Researcher: A methionine juts from a hydrophobic helix at this site on TnpR resolvase, from Pseudomonadota, and a 72-residue minibinder is modelled against it.

The target: MRLFGYARVSTNQQLLDLQIKRLKDAGVKESRIFHDKATGSNLDRAGLNNLLHKVEEGDVILITKLDRLGRDTADMINLVNQFANIGVAVRFLDDGISTEGSTGKMVITILSAIAEAERARILERTNEGRLEAKTKKVLSLVATVL

The starting binder: MEEERREIRELLKRFKELVKQGDPEIREGYIKVFEKQVEFFLEVESKEELETLYRLILIAERILEKRIKESQ

Structure prediction before any mutation:
């Protein structure tokens, strides 16, 4: 089992250094800490991509908070699932949750449920105008069966 | 263990009140998918697992608050 770290800030090096220190204090070797700086919606994810190339089954990634991973909630949950699919666990130090051990299935299941709940509104955005009535009837029928 | 489950049910009640502030599609998604999973995991027999479940509901609450704020 190897411990890796991931840190992310927009531009503030002092905030990045604090994350790195916290990860080192949790036992991550500095050579296994990857990081990104991002200033907008088009993130440079070189640090995360390098981390993805380095981790192997049985490794654990430590991150200080959920919002350090990914651009938004859906992206974060997709990344957690990506890691789980290759046997890599994620530990969110400040949020107090981990995909490891006895709580791991619960964490992944509940985070996945949040992502599914977030996607439930896709039909309303696709069909403005005349198709709204047709979409409304389909949604009513689905709600009846569920 | 009963105290922990009671605290989680109280938190879930608060979460469900927040869900009512969202649009109908948000309400159906969270009620049908998220609540079902929370109720399933309330049956665990470990304080560690219940504590993790509590934290996950807090996380869901934060995500929902952000989504509701963005839709205003």
């Amino acid at each position: 089992m190897r411990l890796f770290g991931y840190a992310r800030v927009s531009t503030n090096q002092q905030l990045l250094d604090l994350q790195i220190k916290r990860l080192k204090d949790a036992g991550v070797k500095e050579s296994r800490i990857f990081h990104d700086k991002a200033t907008g919606s088009n993130l440079d994810r070189a640090g995360l991509n390098n981390l993805l190339h380095k981790v192997e089954e049985g490794d654990v990634i430590l991150i200080t908070k959920l919002d350090r991973l990914g651009r938004d909630t859906a992206d974060m949950i997709n990344l957690v699932n990506q890691f789980a699919n290759i046997g890599v666990a994620v530990r969110f130090l400040d949020d107090g949750i981990s995909t490891e051990g006895s709580t791991g299935k619960m964490v992944i299941t509940i985070l996945s449920a949040i992502a599914e709940a977030e996607r439930a509104r896709i039909l309303e955005r696709t069909n403005e105008g005349r198709l709204e009535a047709k979409t409304k009837k389909v949604l009513s029928l689905v709600a009846t069966v569920l | 263990m009963e105290e922990e489950r009671r605290e989680i049910r109280e938190l879930l009640k608060r979460f469900k009140e927040l869900v009512k502030q969202g649009d109908p599609e948000i309400r159906e998604g969270y009620i049908k998918v998220f609540e079902k999973q929370v109720e399933f995991f309330l049956e665990v027999e470990s304080k560690e697992e219940l504590e993790t479940l509590y934290r996950l509901i807090l996380i869901a609450e934060r995500i929902l608050e952000k989504r509701i704020k963005e839709s205003q």

Modeller: That is target Met106, followed along the helix by Ile110, Ile114 and Glu118. Mutations are always in the binder, and residues numbered above 72 are the target's. All structures and binding outcomes here are computed, not measured. Each variant is compared with the parent, the best design so far.

Researcher: What about arginine in place of Phe34, which touches target Ile110 and Ile114, with tyrosine in place of Glu49, which touches Met106?

Modeller: Predicted binding is far weaker. The model finds no reliable placement, so new contacts are unknown. A charge beside two isoleucines may be costly, but either mutation could be responsible.

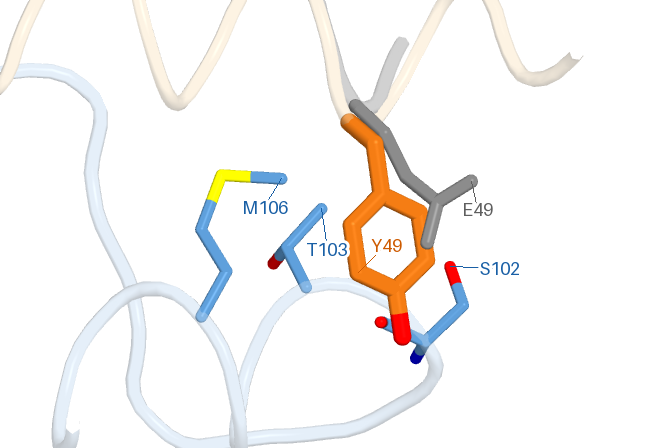
Tyrosine in place of Glu49, overlaid on the parent's pose near Ser102, Thr103 and Met106, with the old side chain gray, the new orange and target residues blue. Throughout, dashed lines are the polar contacts of just the one model drawn; the text goes by what most predictions agree on, which may be fewer bonds.

Researcher: Threonine in place of Ile26 and tyrosine in place of Phe40? Neither original contacts the target steadily.

Modeller: This variant outperforms in silico and becomes the parent. Thr26 only grazes Arg121 and Tyr40 has no steady partner, so contacts don't explain the gain.

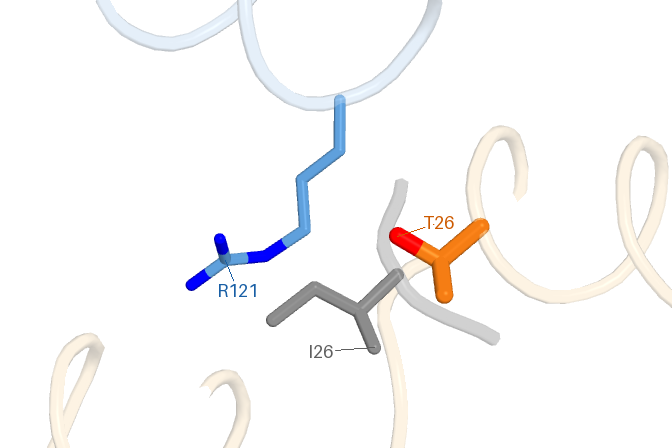
Threonine in place of Ile26, near target Arg121.

Researcher: Phenylalanine in place of both Tyr30 and Leu56? The tyrosine touches Ala117 and hydrogen-bonds to Glu118; the leucine nestles among Ile97, Met106, Val107, Ile110 and Leu111.

Modeller: Computed binding goes down sharply, with no dependable pose. Losing the hydroxyl or crowding the leucine's pocket could each explain it.

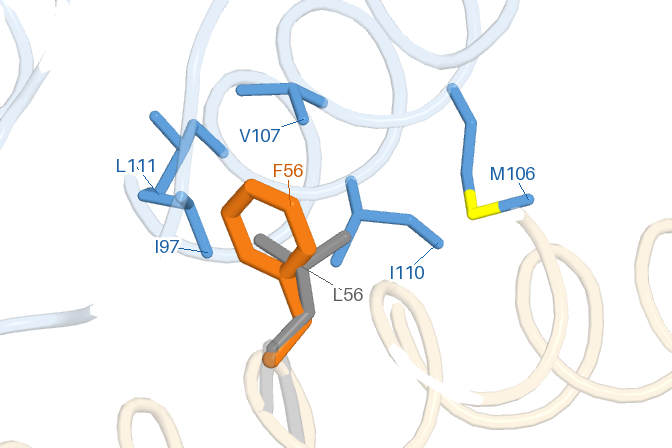
Phenylalanine in place of Leu56, overlaid on the parent's pose near target Ile97, Val107 and Ile110.

Researcher: On helix 3, methionine in place of Leu53, against Met106 and Ile110, and tyrosine in place of Arg55, against Gly96 and Ile97?

Modeller: Predicted binding is about the same, so the parent stays. Met53 keeps Met106 and Tyr55 keeps Gly96. The binder shifts, and gains elsewhere may offset losses.

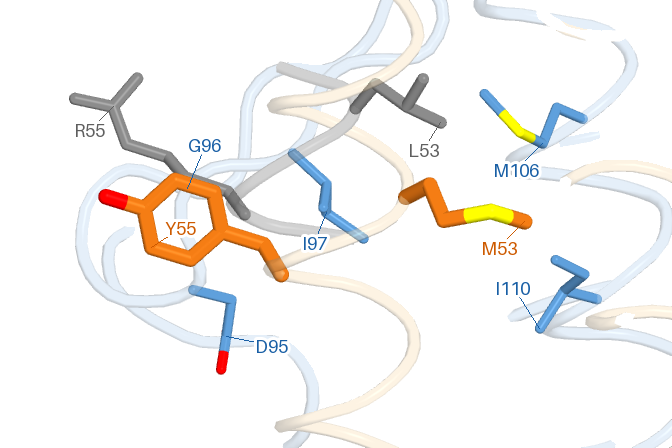
Methionine in place of Leu53 and tyrosine in place of Arg55, near target Gly96 and Met106.

Researcher: Tryptophan in place of Glu49 and valine in place of Leu53, both neighbours of Met106?

Modeller: That is much less likely to bind, by the model. Trp49 adds a hydrogen bond to Ser102, but Val53 misses Ile110 and binder Leu56 loses Met106. Disturbed packing probably outweighs the bond.

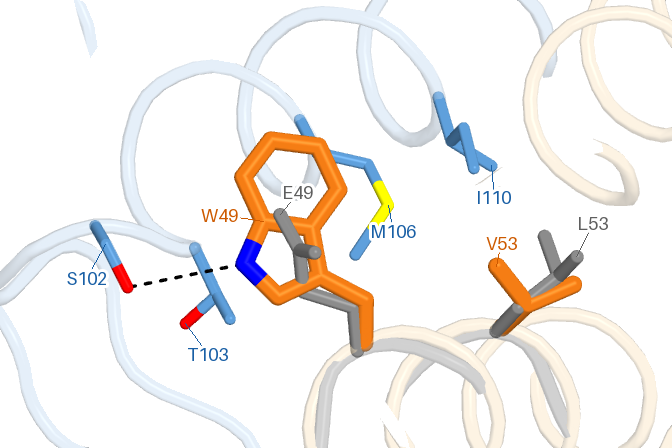
Tryptophan in place of Glu49 and valine in place of Leu53, parent overlaid, near target Ser102, Met106 and Ile110.

Researcher: Glutamine in place of Arg55, beside Gly96 and Ile97, and histidine in place of Arg67, which salt-bridges Glu118 near Arg121?

Modeller: It underperforms in silico. Gln55 only brushes the target, while His67 hydrogen-bonds to Glu118 and Arg121, perhaps a poor substitute for the charge pair.

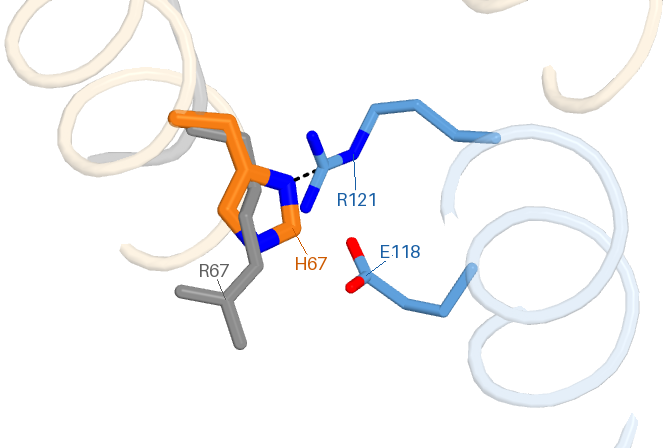
Histidine in place of Arg67, near target Glu118 and Arg121.

Researcher: At those same contacts, lysine in place of Arg55 and methionine in place of Arg67?

Modeller: Predicted binding is weaker. Lys55 hydrogen-bonds to the Gly96 backbone and Met67 rests on Arg121, but Glu118 loses both its salt bridge and its bond to binder Tyr30, a plausible cause.

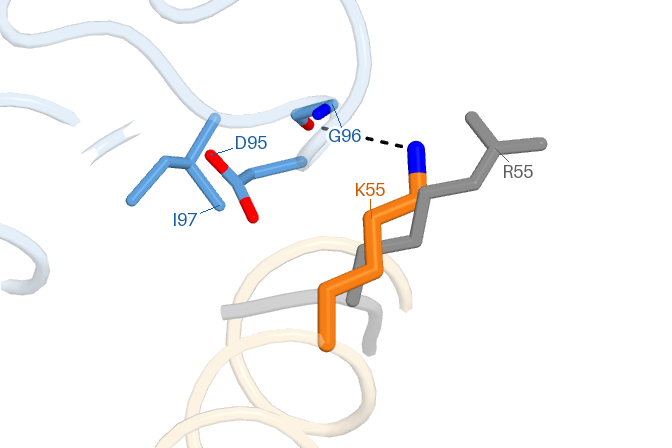
Lysine in place of Arg55, near target Asp95, Gly96 and Ile97.

Researcher: Isoleucine in place of Ala60, facing Ile114, and methionine in place of Arg62, salt-bridged to Asp95?

Modeller: Computed binding goes far down. Ile60 also reaches Leu111, Met62 holds nothing, and the binder moves. Extra bulk may wedge the helices apart, though the lost bridge could matter too.

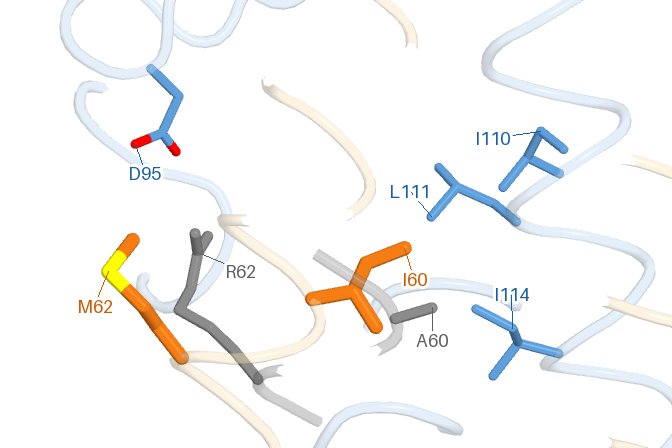
Isoleucine in place of Ala60 and methionine in place of Arg62, near target Asp95, Leu111 and Ile114.

Researcher: Aspartate in place of Glu25, near the like-charged Glu124, and proline in place of Glu70, which has no steady contact?

Modeller: The variant underperforms in silico. Neither new residue engages the target, so contacts offer no explanation; proline might fray helix 3.

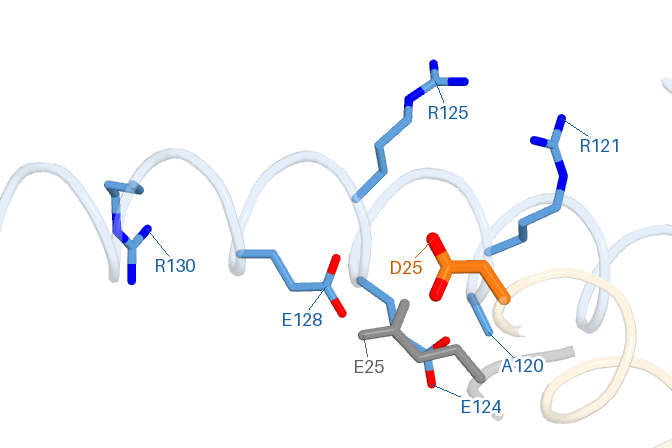
Aspartate in place of Glu25, near target Arg121, Glu124 and Arg125.

Researcher: On helix 2, lysine in place of Glu35, which lacks a partner, and methionine in place of Gln37, which touches Thr109?

Modeller: Predicted binding is stronger, making this the parent. Met37 meets Ile110, while Lys35 stays free. In a shifted pose, binder Phe34 moves to Leu139 and Val142, and helix 1 reaches Leu139 and Leu146. Methionine plausibly suits the hydrophobic surface, but neither mutation is tested alone.

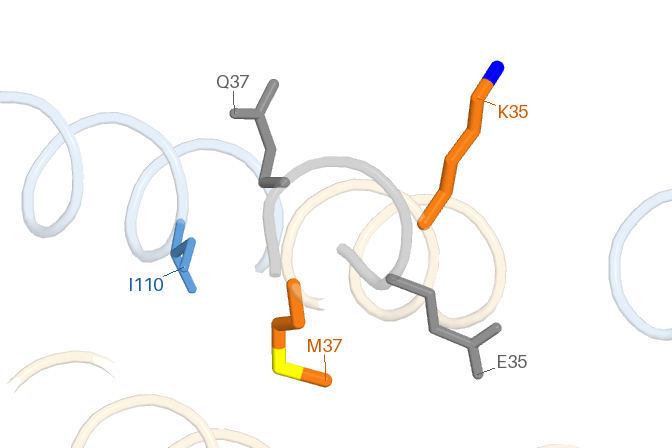
Lysine in place of Glu35 and methionine in place of Gln37, previous binder overlaid, with target Ile110.

Researcher: Glutamine in place of Glu25 and tryptophan in place of Tyr40? Glu25 now touches Ala120, Arg121 and Ile122; Tyr40 lies on Met106 and Ile110 and hydrogen-bonds to Thr109.

Modeller: Computed binding holds level. Gln25 bonds to the Glu124 backbone and Trp40 trades Thr109 for Lys105, possibly an even exchange.

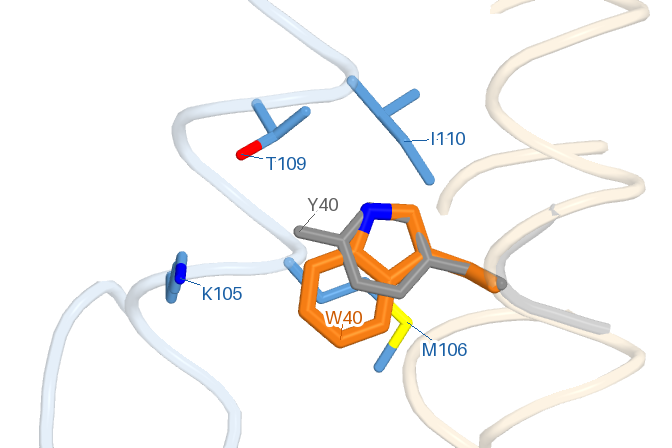
Tryptophan in place of Tyr40, near target Lys105, Met106, Thr109 and Ile110.

Researcher: Methionine in place of Pro24, which grazes Leu131, and valine in place of Thr52, against Thr103 and Met106?

Modeller: By the model, it is about as likely to bind. Met24 reaches Ile122, Glu128 and Leu131 without evident benefit. Val52 keeps threonine's contacts, presumably through its similar shape.

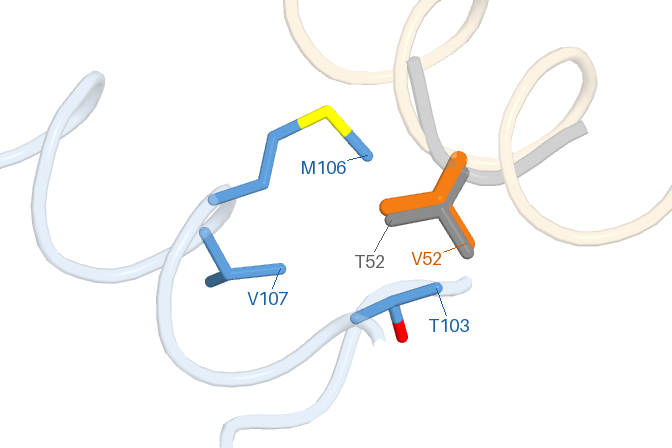
Valine in place of Thr52, near target Thr103, Met106 and Val107.

Researcher: Glutamine in place of Lys13, which brushes Leu146, and glycine in place of Arg55, resting on Gly96?

Modeller: Computed binding goes down. Gln13 still brushes Leu146, but Gly55 loses contact. Glycine may also loosen helix 3.

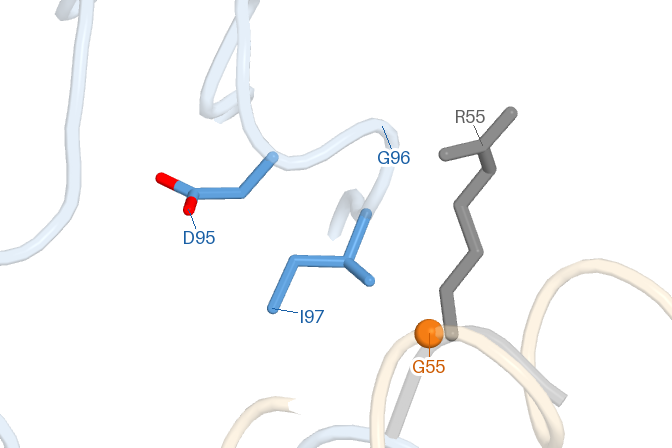
Glycine in place of Arg55, near target Asp95, Gly96 and Ile97.

Researcher: Glycine in place of Glu25, on the Arg121 loop, and phenylalanine in place of Tyr40, the partner of Thr109?

Modeller: It matches the parent in silico. Gly25 hardly reaches Arg121, and Phe40 keeps the ring's packing without the hydrogen bond, suggesting that bond is dispensable here.

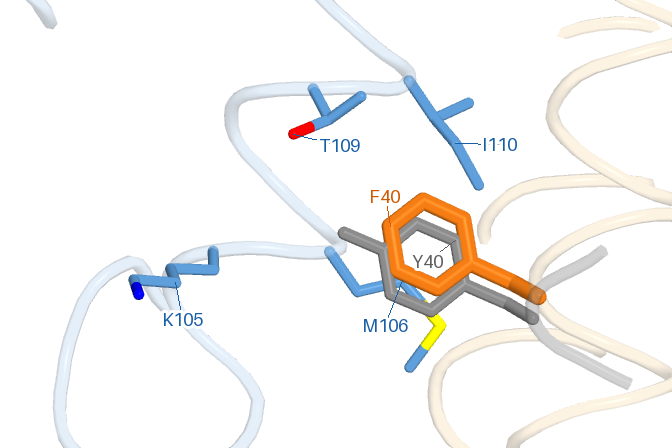
Phenylalanine in place of Tyr40, near target Met106, Thr109 and Ile110.

Researcher: Lysine in place of Arg27, salt-bridged to Glu132, and isoleucine in place of Ala60, against Ile114?

Modeller: This one is less likely to bind, by the model. Lys27 loses the bridge, and Ile60 reaches Ile110 as binder Met37 loses it. Crowding is again plausible, and again confounded by a lost charge pair.

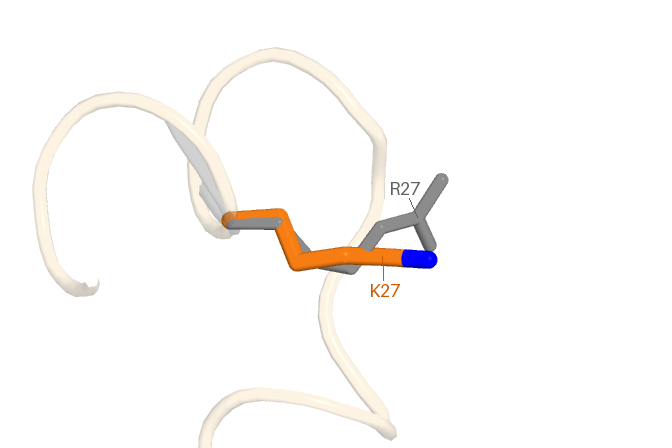
Lysine in place of Arg27, parent overlaid, with no target residue close enough to draw.

Researcher: Glycine in place of Glu25, on the Arg121 loop, with alanine in place of Ile31, against Val138 and Leu139?

Modeller: Predicted binding is essentially unchanged. Gly25 skims Arg121 and Ala31 keeps Leu139; new contacts elsewhere with Leu139 and Ala143 may compensate.

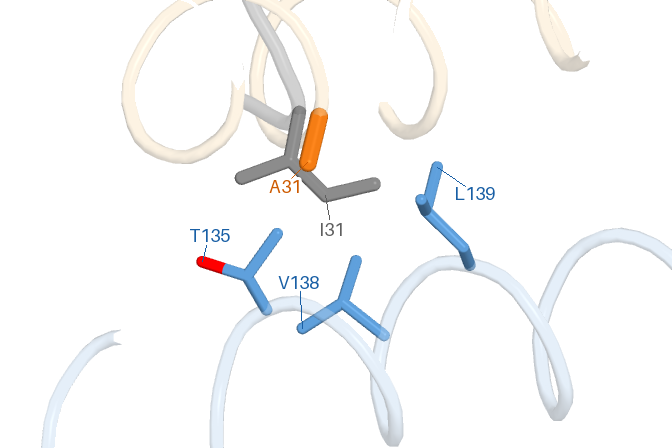
Alanine in place of Ile31, near target Thr135, Val138 and Leu139.

Researcher: Aspartate in place of Glu25, on that same loop, and phenylalanine in place of Leu56, in its hydrophobic pocket?

Modeller: It underperforms heavily in silico. Asp25 gains a salt bridge to Arg125, but Phe56 loses Met106, and binder Arg27 loses Glu132. Both variants carrying Phe56 fare badly, suggesting the ring fits poorly, though neither isolates it.

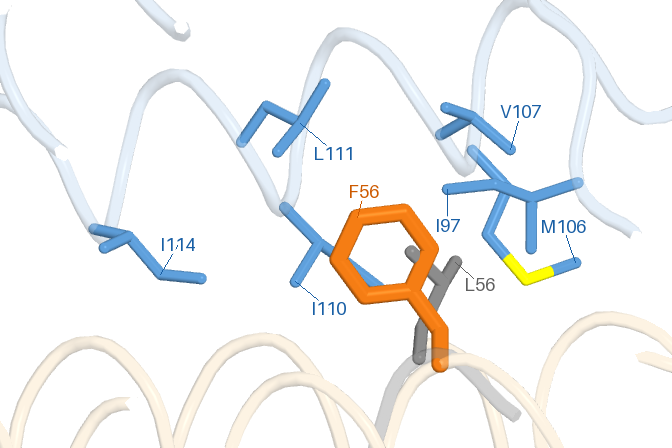
Phenylalanine in place of Leu56, near target Ile97, Met106, Ile110 and Leu111.

Researcher: Threonine in place of Ile31 and tyrosine in place of Phe34? Together the originals cover Val138, Leu139 and Val142.

Modeller: Computed binding stays about level. Neither new residue makes steady contact, and helix 1 loses contacts with Leu139 and Leu146, so this end of the target may contribute little.

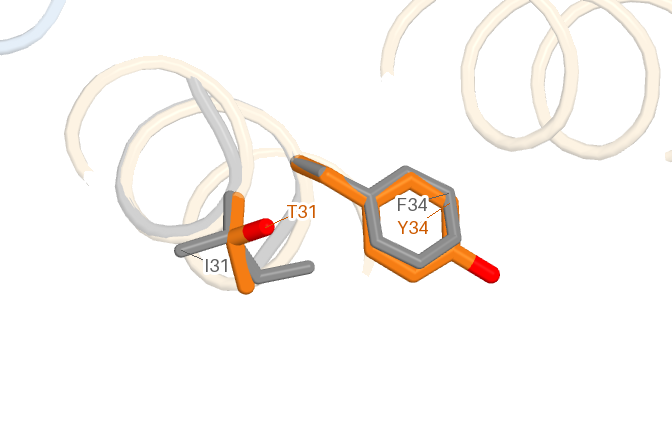
Threonine in place of Ile31 and tyrosine in place of Phe34, parent overlaid, with no target residue close enough to draw.

Researcher: Tyrosine in place of Leu12, which rests on Leu146, and isoleucine in place of Lys13, which grazes it?

Modeller: Little changes in predicted binding. Tyr12 only skims Leu146 and Ile13 has no steady partner, again suggesting a peripheral patch.

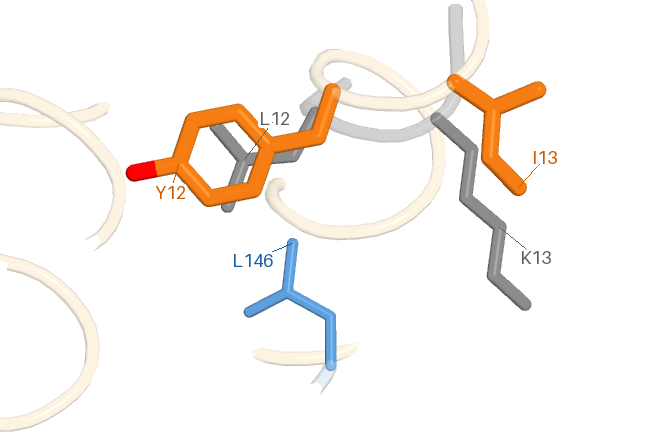
Tyrosine in place of Leu12 and isoleucine in place of Lys13, near target Leu146.

Researcher: Which design is best overall?

Modeller: The one carrying Thr26, Lys35, Met37 and Tyr40, with predicted binding far stronger than at the start and a confidently modelled interface: MEEERREIRELLKRFKELVKQGDPETREGYIKVFKKMVEYFLEVESKEELETLYRLILIAERILEKRIKESQ

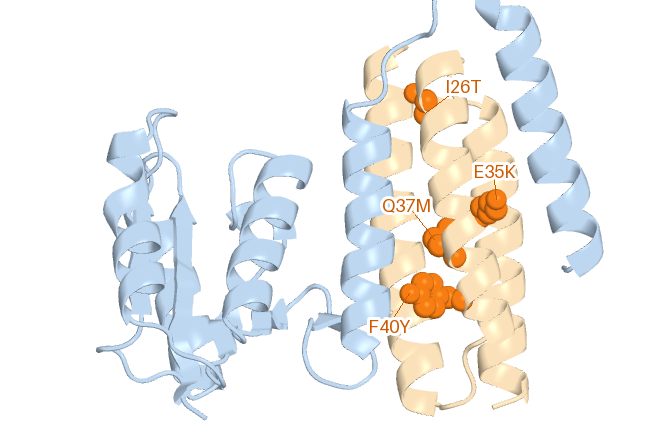
The final complex, target pale blue and binder pale orange, with side chains that differ from the start as orange spheres.

Researcher: So what does this target want from a binder?

Modeller: The predictions favor closely fitted hydrophobic side chains along target Met106, Ile110 and Ile114: leucine at binder position 56, a small alanine at 60, methionine at 37, leucine or methionine at 53, and an aromatic ring at 40. Around these, they favor Tyr30 and Arg67 facing target Glu118, Arg62 facing Asp95, Arg27 facing Glu132, and arginine or tyrosine at 55 over Gly96. Positions 12, 31 and 34 appear tolerant where they face the target's last helix.

They disfavor more bulk at 56 or 60, aromatics at 49, glycine at 55 and giving up those salt bridges. Because the mutations come in pairs, each single-position preference remains an inference.